Biochemist: The target is an enoyl-CoA hydratase/carnithine racemase from Sphingomonas.

Target sequence: MIALTLLDDVAIVSIERPDARNALPTGAWRALAASLQTLPTRARALLLRSAVPGVFCAGADLADLARLVEDVDARTEFRRALEDAVGALAALPIPTVAAVEGGCFGAGVALALGCDLIVATPAARFGIPPARLGIGYPAGDVARLARRIGRAQAARLLFTAGSIDSAEALRIGLVDMIGDAAKLIDEIVRNDETALWLLKRTLDDPLDESLDQAFEGSFGNPRFAAGVAHYRDKA

Starting nanobody sequence: EVQLVESGGGLVQPGRSLTLSCAASGFTFLFNDEGWYRQAPGKQRELVAAIIGDLITYADSVKGRFTISRDNAKNSIYLQMNSLRPEDTALYYCAAWVRISKSRYWGQGTQVTVSS

Predicted structure:
Amino acid sequence: MIALTLLDDVAIVSIERPDARNALPTGAWRALAASLQTLPTRARALLLRSAVPGVFCAGADLADLARLVEDVDARTEFRRALEDAVGALAALPIPTVAAVEGGCFGAGVALALGCDLIVATPAARFGIPPARLGIGYPAGDVARLARRIGRAQAARLLFTAGSIDSAEALRIGLVDMIGDAAKLIDEIVRNDETALWLLKRTLDDPLDESLDQAFEGSFGNPRFAAGVAHYRDKA
Amino acid sequence: EVQLVESGGGLVQPGRSLTLSCAASGFTFLFNDEGWYRQAPGKQRELVAAIIGDLITYADSVKGRFTISRDNAKNSIYLQMNSLRPEDTALYYCAAWVRISKSRYWGQGTQVTVSS
């Protein structure tokens, strides 16, 4: 269902469950969390993608959700598994990109929101339909959605349970670009790994008191000294 | 469930050395940011040393005398303090900024007293 491979220091996480449009049961969410917690330390960026044409992730598995009607313990297991998977993705210190080339629904949107950037194709569609089933959406995922697109557009998606196309997703800020996620990854990994770690850390909590000293210390990077010397020689 | 436990503080003469240790549980230092802070009586808490990825930084007052390090196998960080001065007297805290919660967590502190 989920495979992690390393290609040229890029971790590629692929979802492949074609008979269920990449819908994921509780065990698959748990396995994803475990894979992300053991990510090779040489990974410089992560690409989250689908191996199934026309589908990114349809969300949680319907047969698995049906168990939650009667099984109270399974409700907690599902909530934790989903929270752990998205949280592990969001907690990576490296840049992460979701490549969305098809349907992205429910927990699939939560998963994509765990990445730093969402790059979509024109064919992508997005929706968060749990209100149709009378159920909520995990509070952490609601918060992450609202931080990405603002409260009003988050409310619109949550309250209507409707779907939007990639152009509308771009307009409201759910999607960050329409384009080629692999090309974006290549642009990112050309840059210095330590600098990228610091920049992501700063994005995550810019008011942290340690970051002024970290910024100052970053000028000690040999890549900076080499770059300045090269520029002076060319001028 | 995030816990940071400092050890290694004590009374030491000027010019001597001391090693502080901090063990973490409920998270790993490997994917997070961590450091040592100190607070002298009547003063604000200040950063002493930090590790952010491969970047290590020090306060100007301790550069050349103090060294921070991390042991991923033991999930611990250390502060080696050489050439101690009376002005290094403080309560020393281990801290980590944990990415999953986007929050900084603090240990209880270990006292370092530099006096003859």

All structures and binding effects discussed here are computed predictions, not experimental measurements.

What does the binder substitution Y58M do?

Structural biologist: Y58, in CDR2, only grazes target Q213, and replacing it is predicted to be harmless. Methionine finds no steady partner, and binder Y37 loses contact with target E209. The tyrosine probably contributes little. The starting design remains the current lead.

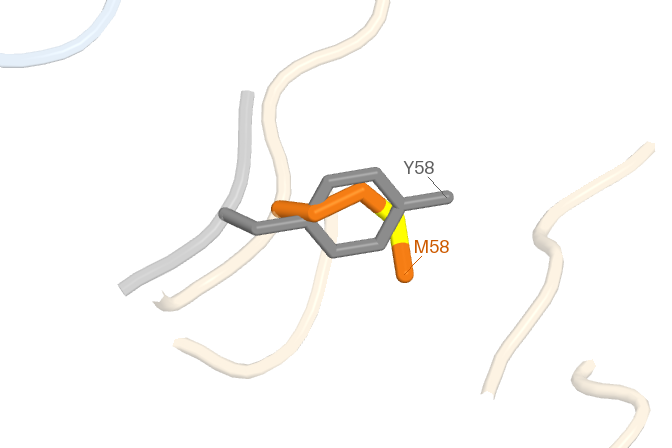
Y58M, with the old side chain gray and the new one orange; target residues, blue in other close-ups, are too distant to appear. In every panel, a dashed line is a polar contact in that particular model; the text follows the consensus of the predictions, so the two can differ.

Biochemist: What about G53H, also in CDR2?

Structural biologist: The glycine hardly reaches target W197. This substitution is predicted to be helpful. Histidine lies against target E193, T194 and W197 and hydrogen-bonds to E193, apparently filling unused space with a ring that suits both polar and aromatic neighbours. This mutant becomes the current lead.

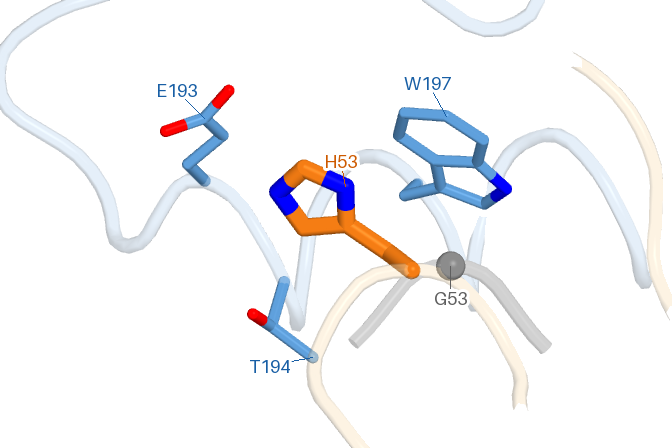
G53H beside target E193, T194 and W197.

Biochemist: And adding L30H with I100R?

Structural biologist: L30 in CDR1 touches target T41, while I100 in CDR3 touches target A91. Together they are predicted to be helpful, and both carry forward. H30 keeps the same partner, whereas R100 runs along target G87 and A91 and forms a salt bridge with D84. That charge pair may explain the gain, though the substitutions are not separated. Binder D33 loses its hydrogen bond to target W197.

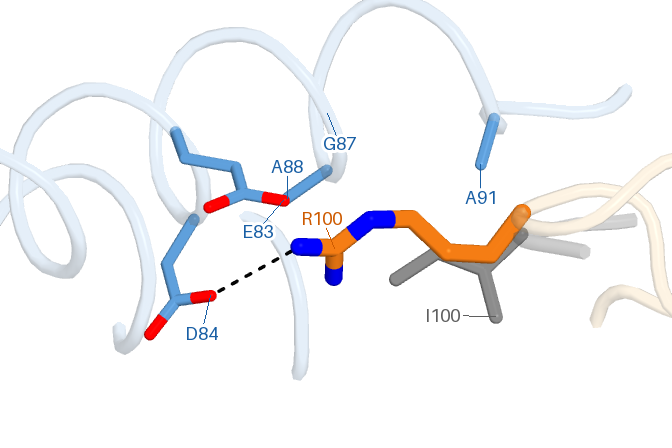
I100R near target D84, G87 and A91.

Biochemist: How do D54T and R104K fare?

Structural biologist: D54 in CDR2 brushes target T194. R104 in CDR3 pairs with target D208 and hydrogen-bonds to S210, but sits near the target's similarly charged R201. The prediction is a helpful change, making this the current lead. Binder T54 and H53 both hydrogen-bond to target T194, and K104 keeps the D208 bridge. Binder D33 regains its bond to target W197, while binder R99 loses its bridge to target D204. Better hydrogen bonding is a plausible reason, but either substitution could be responsible.

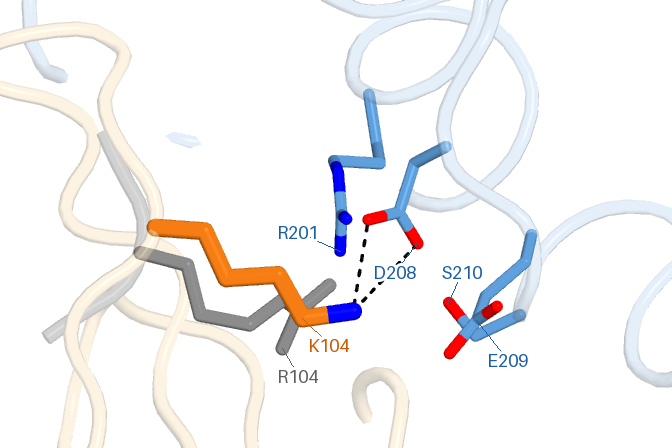
R104K with target R201, D208, E209 and S210.

Biochemist: What happens with D33F and Y58R?

Structural biologist: D33, in CDR1, has that bond to target W197 and a salt bridge with R201; Y58 skims target Q213. This mutant is predicted to be very harmful. F33 rests against target R201 and S210 without those polar links, R58 has no stable partner, and binder R100 loses its packing. Since position 58 tolerates methionine, losing the aspartate is the likelier cause.

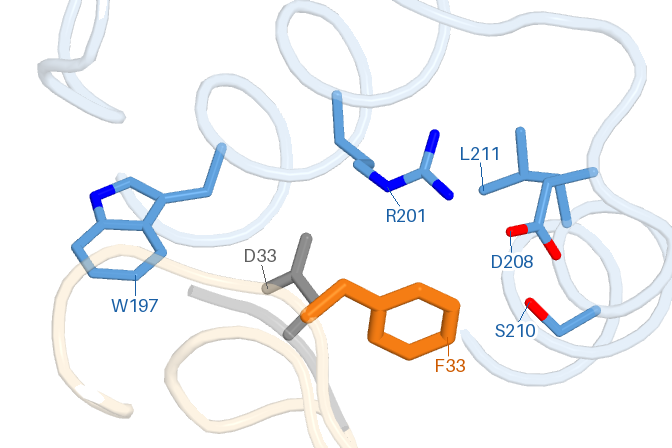
D33F among target W197, R201 and S210.

Biochemist: What about H53F alone?

Structural biologist: H53 now contacts target E193, T194 and W197, hydrogen-bonding to T194. Phenylalanine is predicted to be harmful. It keeps the same neighbours but cannot make the bond, suggesting that histidine's ring nitrogens matter as well as its shape.

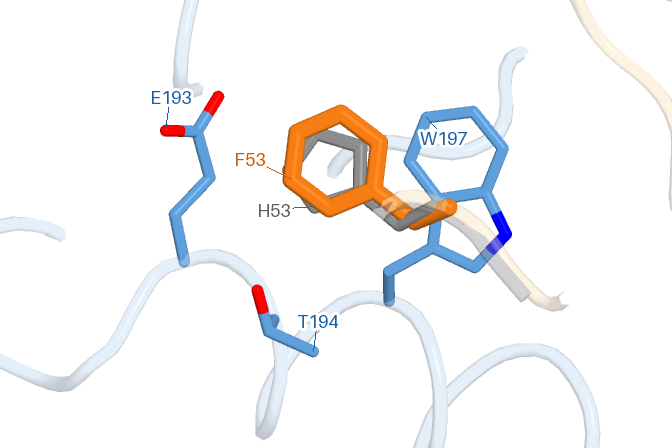
H53F against target E193, T194 and W197.

Biochemist: And I56A?

Structural biologist: This CDR2 isoleucine has no lasting target contact, and shortening it is predicted to be harmless. Alanine has none either, although binder T57 gains packing and a hydrogen bond with target Q213. Position 56 seems peripheral, and the current lead stays.

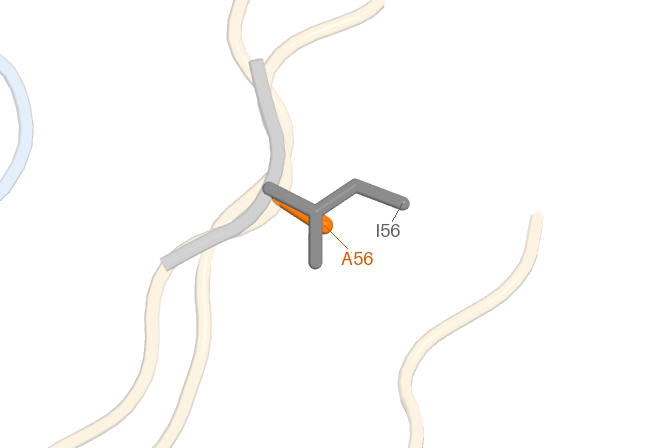
I56A, with no target residue near enough to draw.

Biochemist: What does H53V do?

Structural biologist: It removes the ring spanning target E193, T194 and W197, with a strongly harmful predicted effect. Valine reaches only W197, and binder H30, F31 and D33 each lose an interaction. Short and branched, it supplies neither histidine's reach nor its hydrogen bond, which may be why it costs more than phenylalanine.

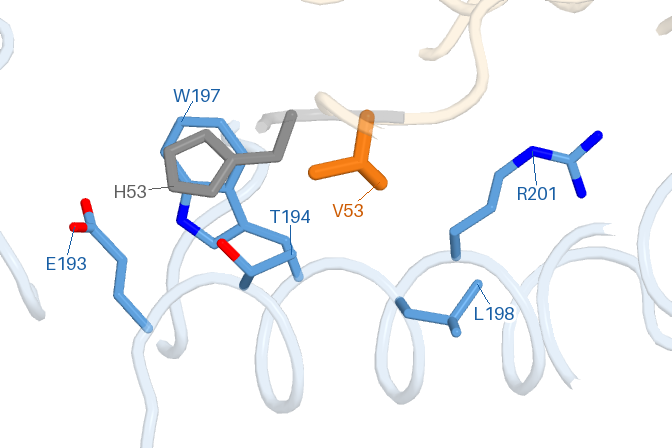
H53V near target E193, T194, W197 and L198.

Biochemist: How about R99K with R100K, in CDR3?

Structural biologist: R99 lies on target A91 and P93; R100 covers target G87 and A91 and bridges to D84. The lysine pair is predicted to be harmful. K99 adds contact with target L92 and a bridge to D204, but K100 retains only A91. Charge alone seems insufficient at position 100, where arginine's longer reach may matter.

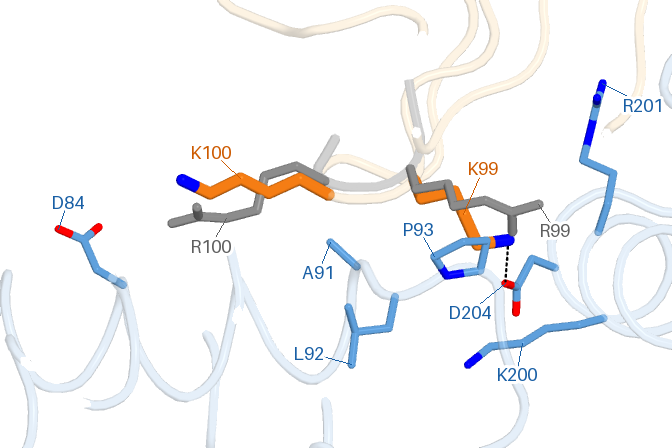
R99K and R100K with target D84, A91, P93 and D204.

Biochemist: And H30R with R99H?

Structural biologist: H30 touches target T41, and R99 touches target A91 and P93. Predictions rate the combination harmless, leaving the current lead in place. Those contacts persist, R30 hydrogen-bonds to the backbone of target L39, and H99 also meets target R201. The additions bring no evident benefit, so both positions look tolerant.

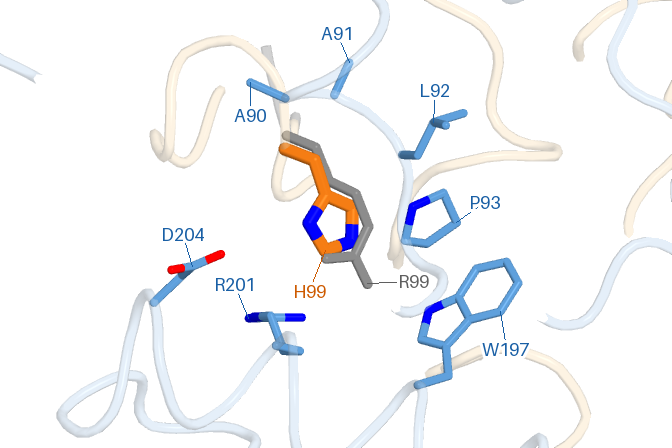
R99H beside target A91, P93 and R201.

Biochemist: What about W97E?

Structural biologist: W97, in CDR3, lies across target R201, D204 and D205, hydrogen-bonding to D205. Glutamate here is predicted to be very harmful. It keeps only the R201 packing and puts negative charge near target D205 and D208, while binder K102 loses its bridge to target D204. Repulsion and lost ring surface probably both contribute.

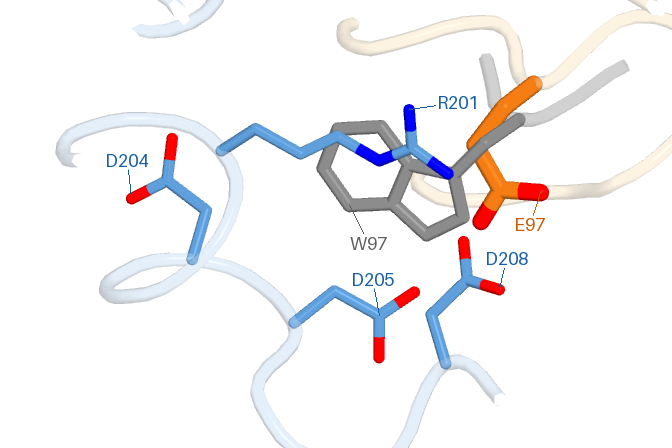
W97E with target R201, D204, D205 and D208.

Biochemist: What comes of D33R with T57I?

Structural biologist: D33 engages target W197 and R201, while T57 in CDR2 lightly touches target Q213, A214 and G217. The pair is predicted to be severely harmful. The binder cannot be placed reliably, so its contacts are unknown. Arginine facing target R201 could turn attraction into repulsion, although T57I may contribute.

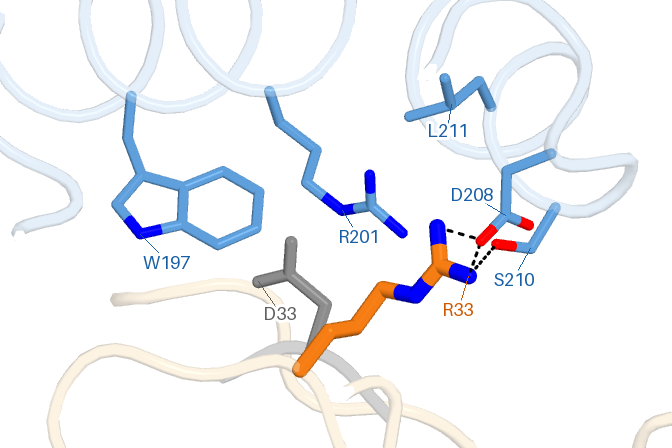
D33R with target W197, R201 and D208.

Biochemist: And T57W with R99E?

Structural biologist: T57 skirts that same target helix, and R99 rests on target A91 and P93. This too is predicted to be very harmful, with no trustworthy bound arrangement. Tryptophan might crowd the helix, or glutamate might repel target D204; the mutant cannot distinguish these.

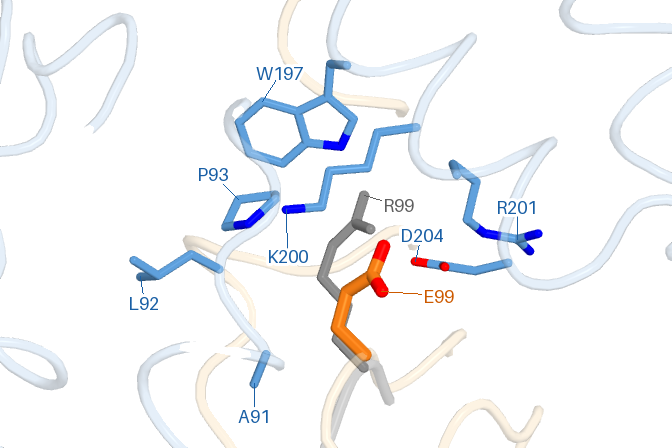
R99E with target A91, P93 and D204.

Biochemist: How does D33N with R99Y compare?

Structural biologist: D33 bonds to target W197 and R201; R99 meets target A91 and P93. A harmful effect is predicted. N33 hydrogen-bonds to R201 but loses the salt bridge and the W197 bond. Y99 preserves the old packing, though binder R100 loses target G87. As with the other replacements at 33, the missing negative charge is the natural suspect, but none was made alone.

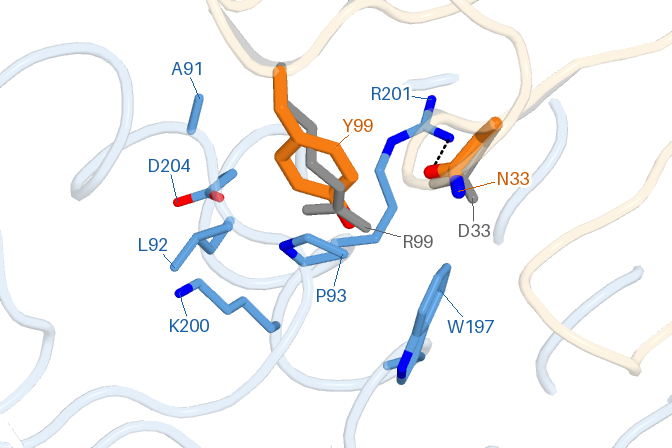
R99Y and D33N near target A91, P93, W197 and R201.

Biochemist: What about N32S with R99S?

Structural biologist: N32 in CDR1 just reaches target W197, and R99 again sits on target A91 and P93. The serines are predicted to be harmless, and are not carried forward. S32 remains marginal and S99 keeps only A91, suggesting that position 99 needs no long side chain. Binder W97 also loses its hydrogen bond to target D205 at no apparent cost.

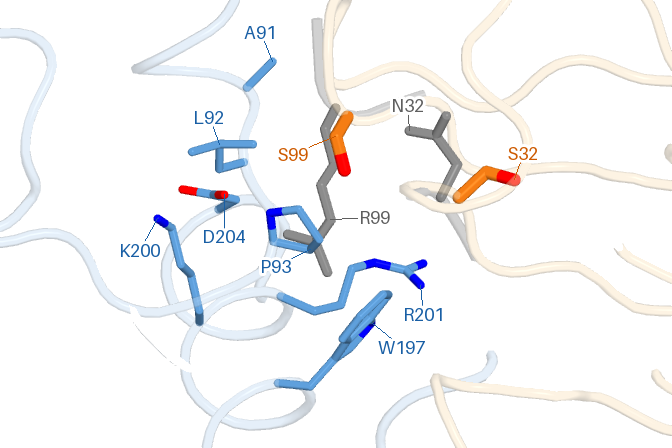
R99S and N32S with target A91, P93 and W197.

Biochemist: And F31K with W97Y?

Structural biologist: F31 in CDR1 nestles against target Q37, L39, L92 and P93; W97 covers target R201, D204 and D205. This mutant is predicted to be helpful and becomes the current lead. K31 trades its packing for a hydrogen bond to the backbone of target Q37. Y97 still lies on target R201 and D205, without the hydrogen bond, and binder H30 leaves target T41. With so much packing lost, the contacts do not readily explain the gain.

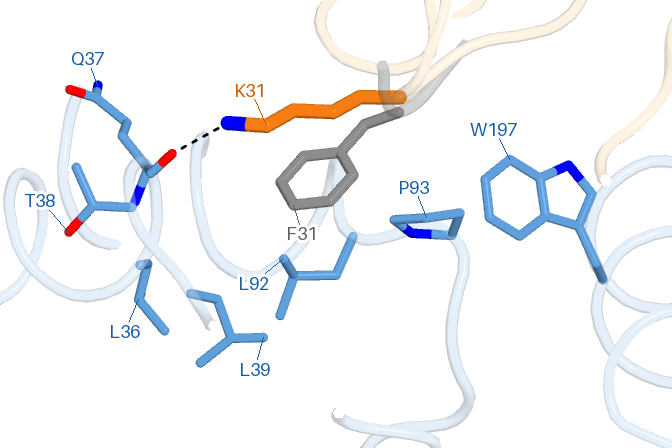
F31K beside target Q37, L39, L92 and P93.

Biochemist: What does Y97W with K104V do?

Structural biologist: Y97 contacts target R201 and D205, while K104, near target R201, packs and pairs with D208. The predicted result is very harmful. W97 recovers its earlier contacts, but V104 has no steady partner and binder Y37 loses target E209. Tryptophan serves in earlier leads, so losing the D208 salt bridge is the more likely cause.

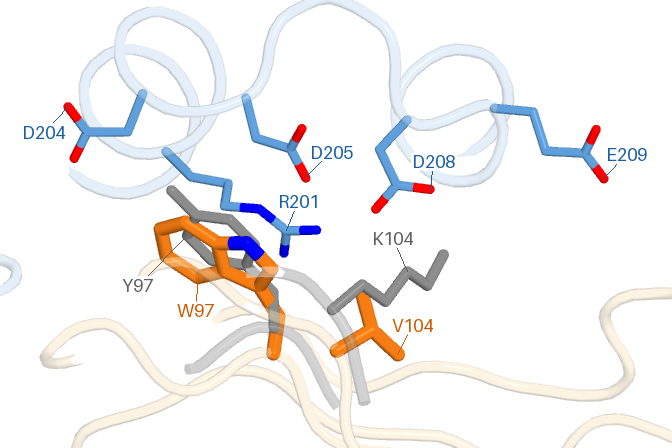
Y97W and K104V with target R201, D205, D208 and E209.

Biochemist: Which design ranks highest overall?

Structural biologist: The one carrying L30H, F31K, G53H, D54T, W97Y, I100R and R104K. It is predicted to bind far better than the start, with a confidently modelled interface.

Final sequence: EVQLVESGGGLVQPGRSLTLSCAASGFTFHKNDEGWYRQAPGKQRELVAAIIHTLITYADSVKGRFTISRDNAKNSIYLQMNSLRPEDTALYYCAAYVRRSKSKYWGQGTQVTVSS

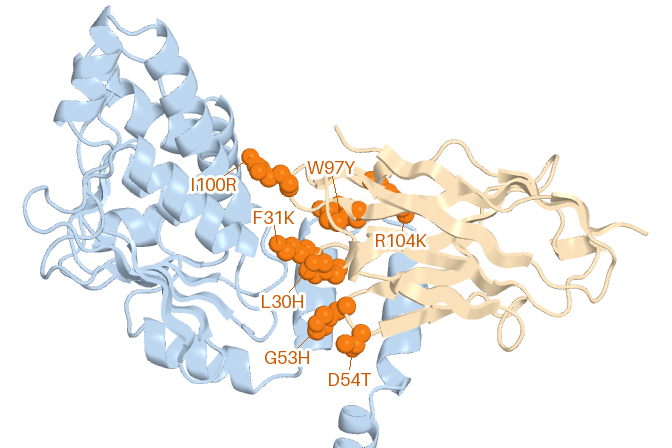
The final complex, with the target pale blue, the binder pale orange and side chains differing from the start as orange spheres.

Biochemist: So what does this target want from a binder?

Structural biologist: The predictions favor charges matched to its largely helical surface: binder D33 against target R201, and binder R100, K102 and K104 against target D84, D204 and D208, respectively. They favor histidine at binder position 53, offering both packing and hydrogen bonding around target T194 and W197, and an aromatic ring at 97 over target R201 and D205. Binder K31 and T54 add hydrogen bonds, though their individual value is unresolved, while binder Y37, L47, I52 and L55 supply surrounding packing.

Binder positions 30, 32, 56, 58 and 99 appear to allow some variation. The changes to avoid are an acid at 97, a nonpolar replacement at 53 and, judging from paired substitutions, loss of the aspartate at 33, the arginine at 100 or the positive charge at 104.